The binder, an antibody Fv, covers a surface of a gammaproteobacterial DUF4325 domain-containing protein where several loops, rich in arginine and lysine, meet the sides of neighbouring helices. Because the structures are modeled, every effect on binding described here is a prediction and not a measurement.

Target sequence: MNSHKTIPVTTEFHPRPKGRYAKDAPGCEKSSGEVFRKQCLVPALREFDSVLVDLTGYNRYGRSFLDEAFGGLISREHFTKAELDKKLTVKHDDVESFISIINERIISAEENRLKE

Starting design: VH: EVKLHQSGAELVNPGASVKISCKAPGYDLTDDFLEWVKQRPGHGLEWIGEIFAYVNIINYNEKFKDKATFTADTSSNTAYMQLSSLTSDDSAVYYCAKFDRGYWGQGTTVTVSS VL: DIELTQSPSSMYASLGERVTITCKASQDVGNGINWFQQKPGKSPKTLIYHATYLADGVPSRFSGSGSGQDYSLIISSLEFEDMGIYYCLQDDGLPYTFGGGTKLELK

Modelled complex:
């Protein structure tokens, strides 16, 4: 039996995610990409065989949020793209460009990791 | 303190165009949505539209789609709104804003003379 | 377009009074309601975003509540500096729309 976790971001994390770092502004200690990565993504990726992140329900994700949350899995938490390809799926039923941003940031973080 | 800095007041002739700038020292203005808002003297607020320049998403209020054009220059971290074919109805204070951050510019007054 | 109806359009209130301003949307906006204060000659200042979240630097006497179509801005104890015009904004559906405003004056 393969363990699986679905994270509906707007209901399990924050209805209006914003900011890169917890310290960016008041409220970012609950809404930012850094906080989402540390409190939701990393624990789920370590505990479960597969994780689906569902971004649906909010259409205003900033690039800095997505980069810190998902690119940060490699640059900050030291996952590899190969690991994420096996375990992580991200969707947004209404806005495909958020998925494109996430993929771009993961690829960029992997390229930087391989150059170290 | 003011987090968004707009260009100065404009006195312009009917039929002309004006270009309002919006700058955000200390953070990337193009990294999420920037809003443009109109307020006529003694009236309420109207949403003109928004731009997320990094991914080239632009949403105009249909009311303003033939009036306003949004652009951004990432090298100078500056967003622009151009208003065209100006009439007296375009005389207003115009704001740039980031609703999700609670930032508002100081406003730019446009006066269309006869 | 989603219509926002603010009530009242204007009001007088005394220092220390609890003030409630309402914003009714023509459809469910999923807590996509923001509240702004505008003083004469100044740009708007964000008070509340996403119906209930207090913006940076805003006094704790301000709060937001509501869900669905019905939202409120509450000032628990009115102070002299709270005079001005208050607006709601929905950012749930395009085009985004503002309420007509509520002018708050001290008695």

Numbering is sequential along each chain. Binder residues are marked HC (heavy chain) or LC (light chain), and unmarked residues belong to the target. The starting sequence serves as the initial working design.

HC V55I adds a carbon to a CDR-H2 valine that rests against Ile101 on a target helix. Predicted binding goes down. The model cannot place the variant reliably, so its contacts are unknown, but the larger side chain may crowd the helix.

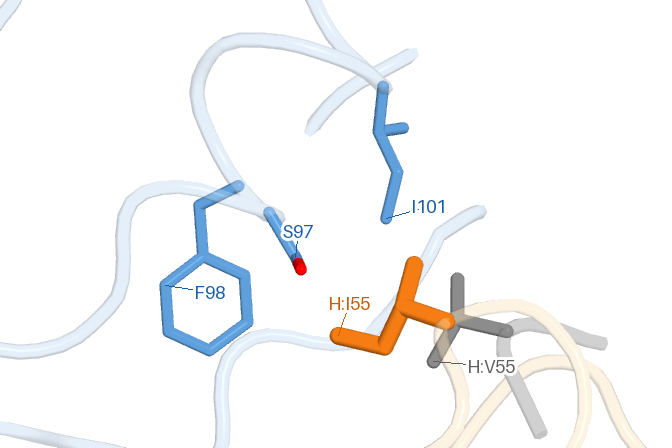
HC V55I with Ser97, Phe98 and Ile101, showing the old side chain in gray, the new one in orange and target residues in blue. Here and below, any dashes link polar atoms that lie close in one sampled model; only those that persist from model to model count as bonds in the text.

HC Y54F removes the hydroxyl from a CDR-H2 tyrosine that lies against Arg63 and hydrogen bonds to both Arg63 and Glu104. The variant is predicted to bind less strongly. Its pose is uncertain, though the loss suggests that the ring alone is insufficient beside these charged residues.

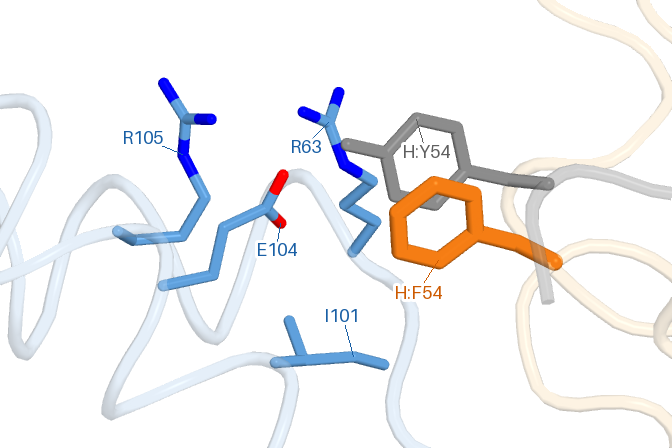
HC Y54F with Arg63, Ile101, Glu104 and Arg105.

LC Y53R replaces a CDR-L2 ring that touches Pro15. This design is a weaker predicted hit than the working design. No dependable pose emerges; a flexible cation plausibly suits a proline near Arg16 less well than a flat ring does.

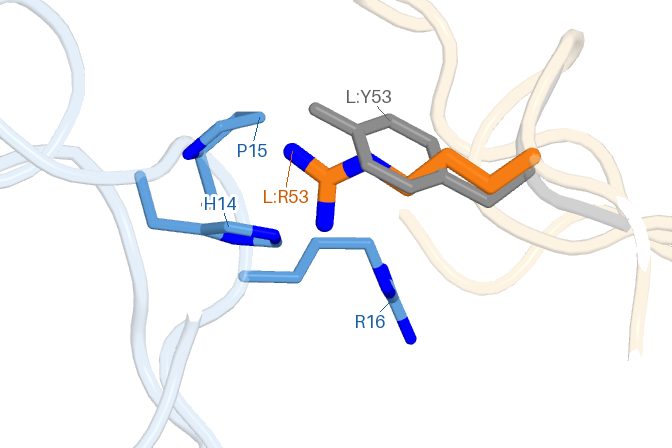
LC Y53R laid onto the earlier design's pose, with His14, Pro15 and Arg16.

HC D31S alters a CDR-H1 aspartate that forms a salt bridge and a backbone hydrogen bond with Arg63, packs against Arg63 and Ser64, and hydrogen bonds to the Ser64 backbone. Computed binding falls. The binding mode is unresolved, but neutral serine cannot supply the salt bridge, which is the likely cost.

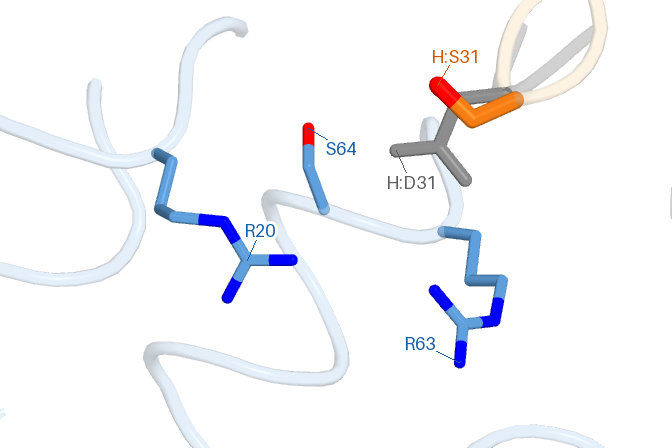
HC D31S laid onto the earlier design's pose, with Arg20, Arg63 and Ser64.

LC Y96L changes a CDR-L3 tyrosine that both contacts and hydrogen bonds to Arg60. The variant is expected to bind less tightly. It cannot be positioned with confidence. Leucine offers the arginine neither a hydroxyl nor an aromatic face, and either loss could matter.

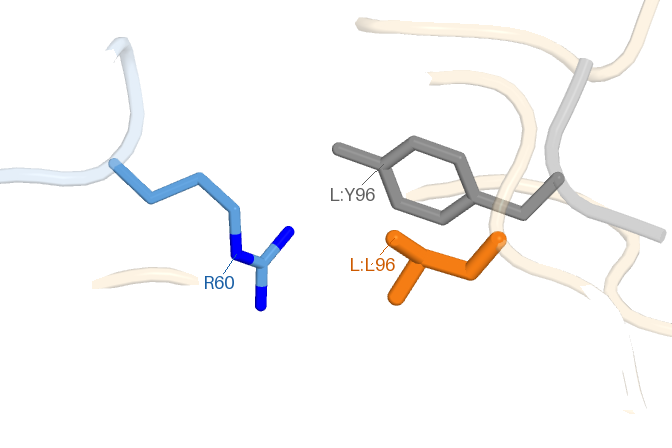
LC Y96L with Arg60.

HC Y54H puts a smaller polar ring in place of the tyrosine that bonds to Arg63 and Glu104. The model rates it below the working design, without a trustworthy pose. Histidine can hydrogen bond but has a shorter reach, so this result and HC Y54F together suggest a need for a polar group at the tip of a full-length ring.

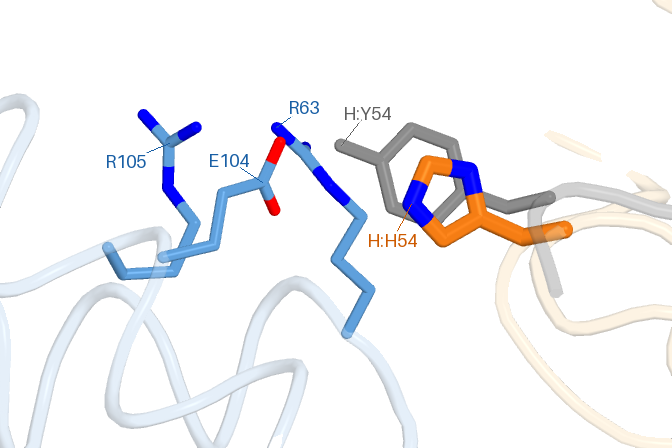
HC Y54H with Arg63, Glu104 and Arg105.

LC Y49S shrinks a framework tyrosine that only grazes Lys18 and Pro26. Predicted binding drops, and the placement becomes uncertain. Such light contacts do not explain the result, although the ring may support the neighbouring loops.

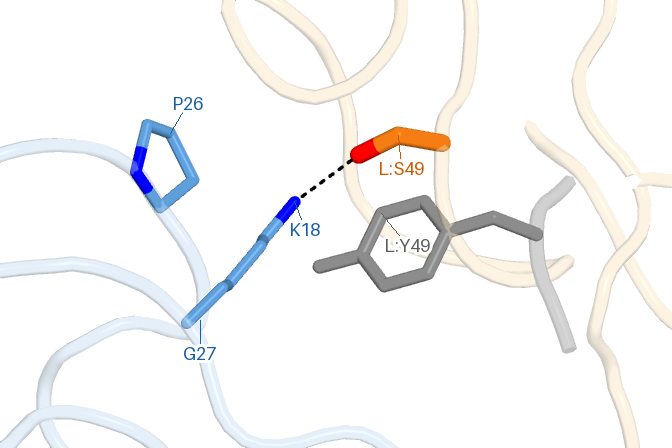
LC Y49S with Lys18, Pro26 and Gly27.

HC D100N neutralizes a CDR-H3 aspartate that forms salt bridges with Arg16 and Arg60, hydrogen bonds to Tyr58 and bonds through its backbone to Lys18. The variant is predicted to bind more weakly. No reliable pose is available, but asparagine is nearly the same size, which points to the lost charge.

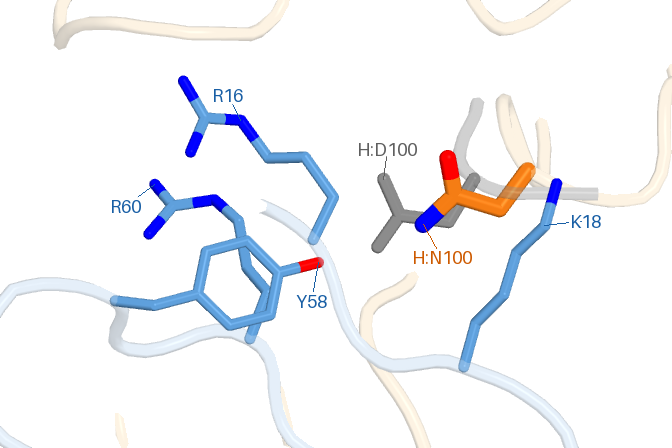
HC D100N with Arg16, Lys18, Tyr58 and Arg60.

HC R101Y replaces a CDR-H3 arginine that merely brushes Ser64. This is a stronger predicted hit and becomes the working design. The tyrosine lies against Gly19 and hydrogen bonds to its backbone. Glycine leaves the main chain accessible to a ring, and removing a positive charge near this basic surface may also help.

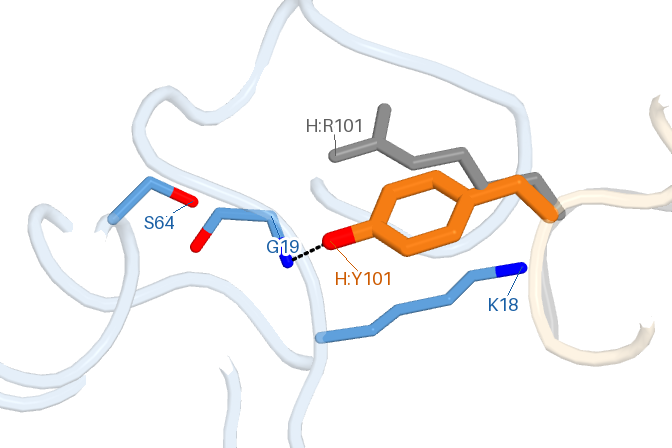
HC R101Y with Lys18, Gly19 and Ser64.

HC D31S is now tested alongside HC Tyr101, in a setting where the aspartate retains its salt bridge, packing and backbone hydrogen bond with Arg63. Computed binding goes down sharply. The pose is again unresolved, and a loss in both backgrounds supports a role for the acidic side chain.

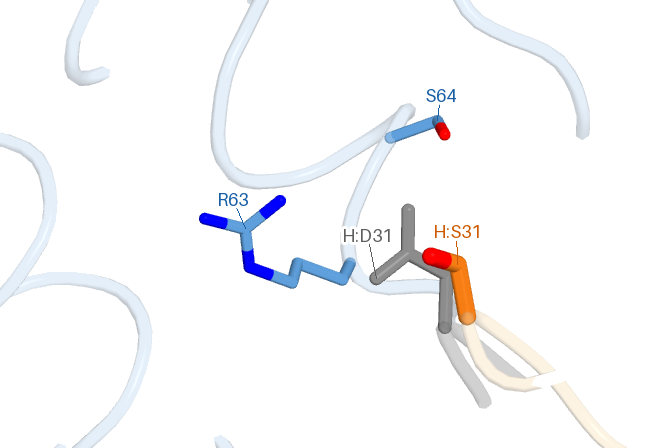
HC D31S with Arg63 and Ser64.

HC Y101F removes the hydroxyl from the tyrosine that covers Gly19 and bonds to its backbone. The variant is expected to bind much less strongly. Although the model settles on no pose, the comparison suggests that the hydrogen bond is an important part of the tyrosine's contribution.

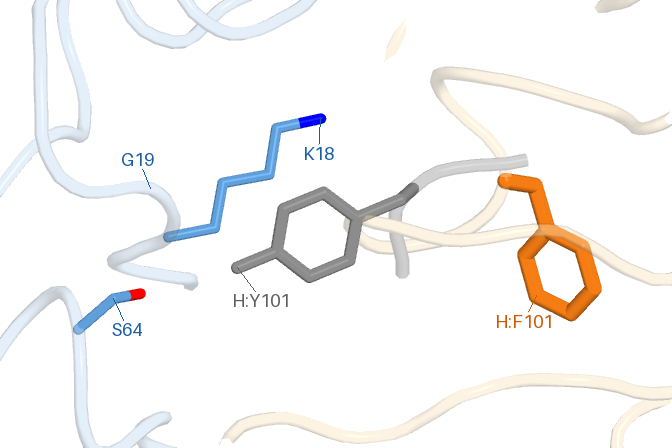
HC Y101F with Lys18, Gly19 and Ser64.

HC F33R replaces a CDR-H1 phenylalanine that rests on Arg60. The result is a weaker predicted binder than the working design. The new arginine still touches Arg60 and adds a hydrogen bond to the Asn59 backbone, but it brings two positive charges close together, and repulsion probably outweighs the gain.

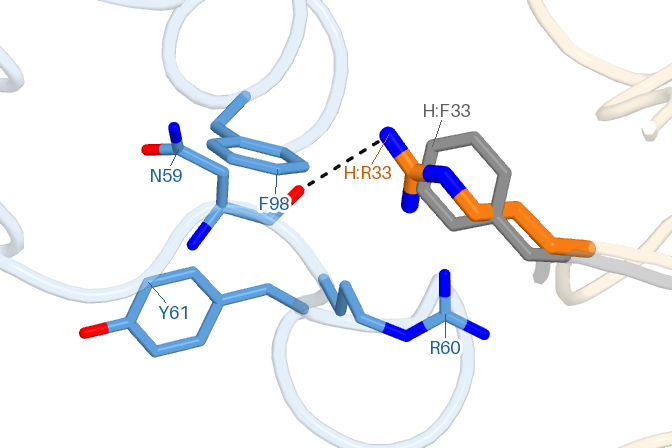
HC F33R with Asn59, Arg60, Tyr61 and Phe98.

HC L34M changes a CDR-H1 residue that makes no consistent contact with the target. Predicted binding rises substantially, and the replacement joins the working design. The methionine also stays clear of the target. Elsewhere, LC Asp91 gains a salt bridge with Arg60, HC Glu35 and HC Glu50 lose theirs, and HC Tyr54 loses its hydrogen bond to Arg63. These shifts do not account for the gain, which may reflect altered packing beneath the loop.

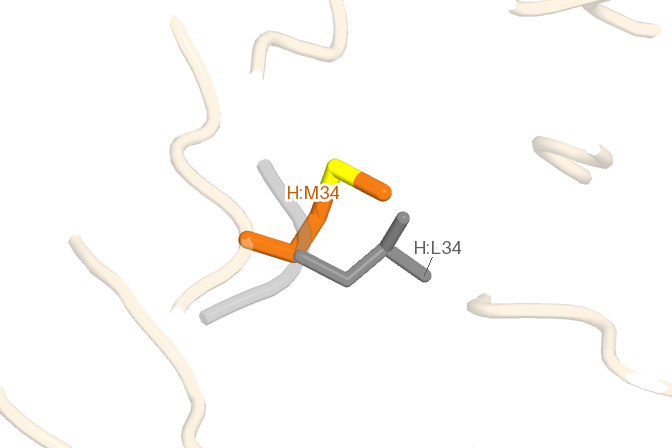
HC L34M, with no target residue close enough to be drawn.

HC F33L exchanges the ring resting on Arg60 for an aliphatic side chain. The variant is predicted to bind far less strongly. Leucine still contacts Arg60, and HC Tyr54 gains contact with Ile101, so the contacts alone do not explain the drop. Together with HC F33R, it suggests that Arg60 prefers a flat, neutral face suited to a cation–π interaction.

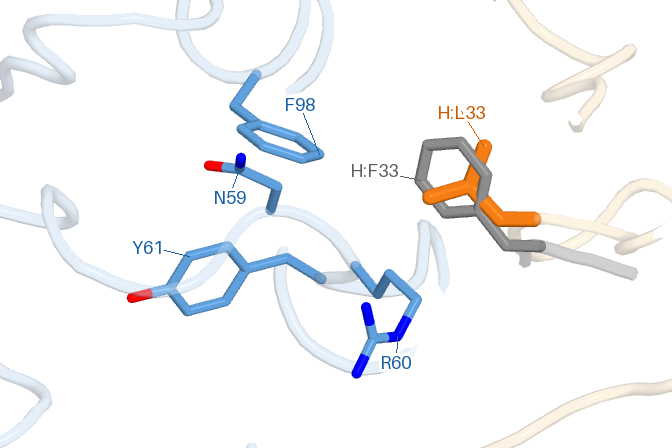
HC F33L with Asn59, Arg60, Tyr61 and Phe98.

LC P95T replaces a CDR-L3 proline that has no lasting target contact. The model rates it above the working design, and it is carried forward. The threonine only skims Arg60. However, HC Thr30 gains backbone and side-chain hydrogen bonds to Arg63, and HC Glu50 now packs against Arg60, while HC Asp31 loses its packing on Arg63 and its hydrogen bonds to Ser64. Freeing the loop from proline may let the Fv settle differently.

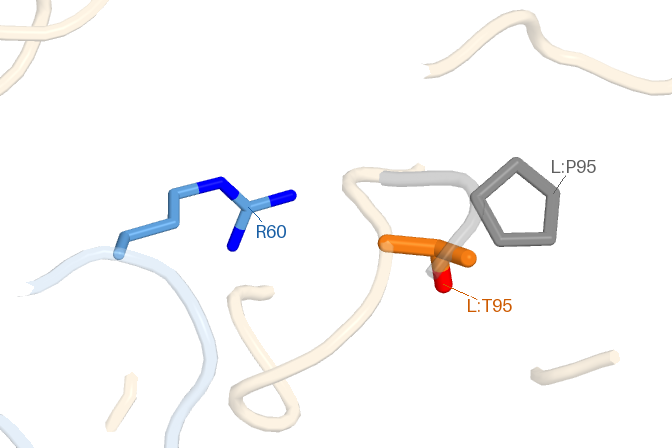
LC P95T with Arg60, showing the old binder laid onto the new pose.

LC D91E lengthens a CDR-L3 aspartate that forms salt bridges with Arg16 and Arg60 and a backbone hydrogen bond to Arg16. Computed binding declines. Glutamate keeps both salt bridges and packs against Arg60, but the backbone bond disappears. Elsewhere, new hydrogen bonds link HC Asp31 to Ser64, HC Asp100 to Tyr58 and LC Gly93 to Arg60. HC Thr30 loses its backbone bond to Arg63, HC Phe52 leaves Arg63, and LC Tyr53 leaves Pro26. The extra length probably shifts the fit despite the unchanged charge.

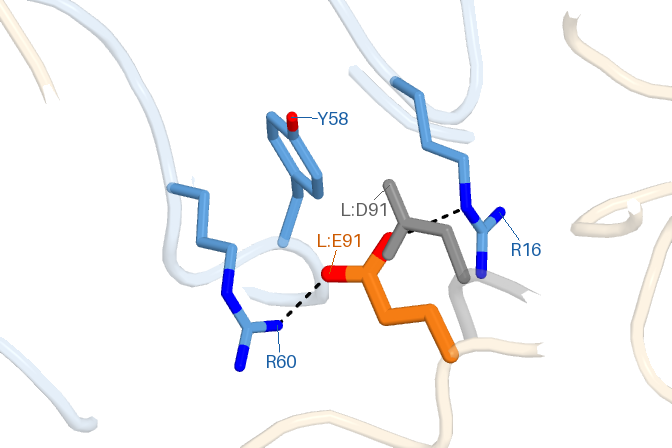
LC D91E with Arg16, Tyr58 and Arg60.

The best design combines HC R101Y, HC L34M and LC P95T. Its interface is modeled with confidence, and its predicted binding is much stronger than that of the starting design.

Final design: VH: EVKLHQSGAELVNPGASVKISCKAPGYDLTDDFMEWVKQRPGHGLEWIGEIFAYVNIINYNEKFKDKATFTADTSSNTAYMQLSSLTSDDSAVYYCAKFDYGYWGQGTTVTVSS VL: DIELTQSPSSMYASLGERVTITCKASQDVGNGINWFQQKPGKSPKTLIYHATYLADGVPSRFSGSGSGQDYSLIISSLEFEDMGIYYCLQDDGLTYTFGGGTKLELK

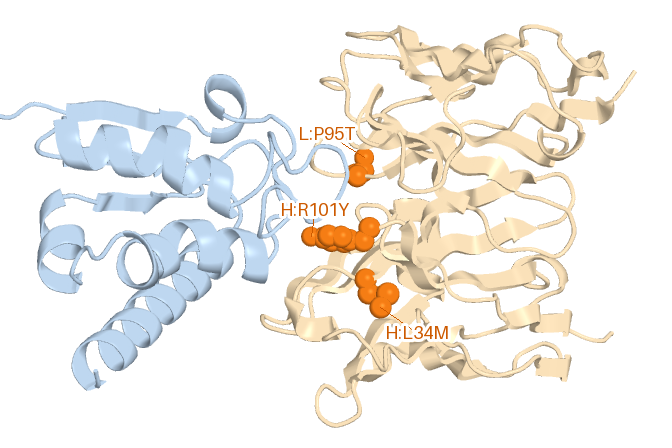
The final complex, with the target in pale blue, the binder in pale orange and side chains that differ from the start as orange spheres.

On this target, the predictions favor acidic and aromatic side chains arranged around three arginines. Arg63 pairs with HC Asp28 and HC Asp31 and hydrogen bonds to HC Thr30. Arg60 pairs with HC Glu50 and LC Asp91 and is flanked by HC Phe33 and LC Tyr96. Arg16 also pairs with LC Asp91, where the shorter acid is preferred. Aspartate is favored over asparagine at HC 100, although its salt bridges are absent from the final model.

Tyrosine is favored at HC 101 and HC 54, where a hydroxyl can reach the Gly19 backbone and Glu104, respectively. The models also prefer valine to isoleucine at HC 55 beside Ile101, and tyrosines at LC 49 and LC 53, which finish against Pro26. HC Met34 and LC Thr95 appear to help indirectly. The changes to avoid are adding positive charge near the arginines, neutralizing or lengthening their acidic partners, and removing interface rings or their bonding hydroxyls.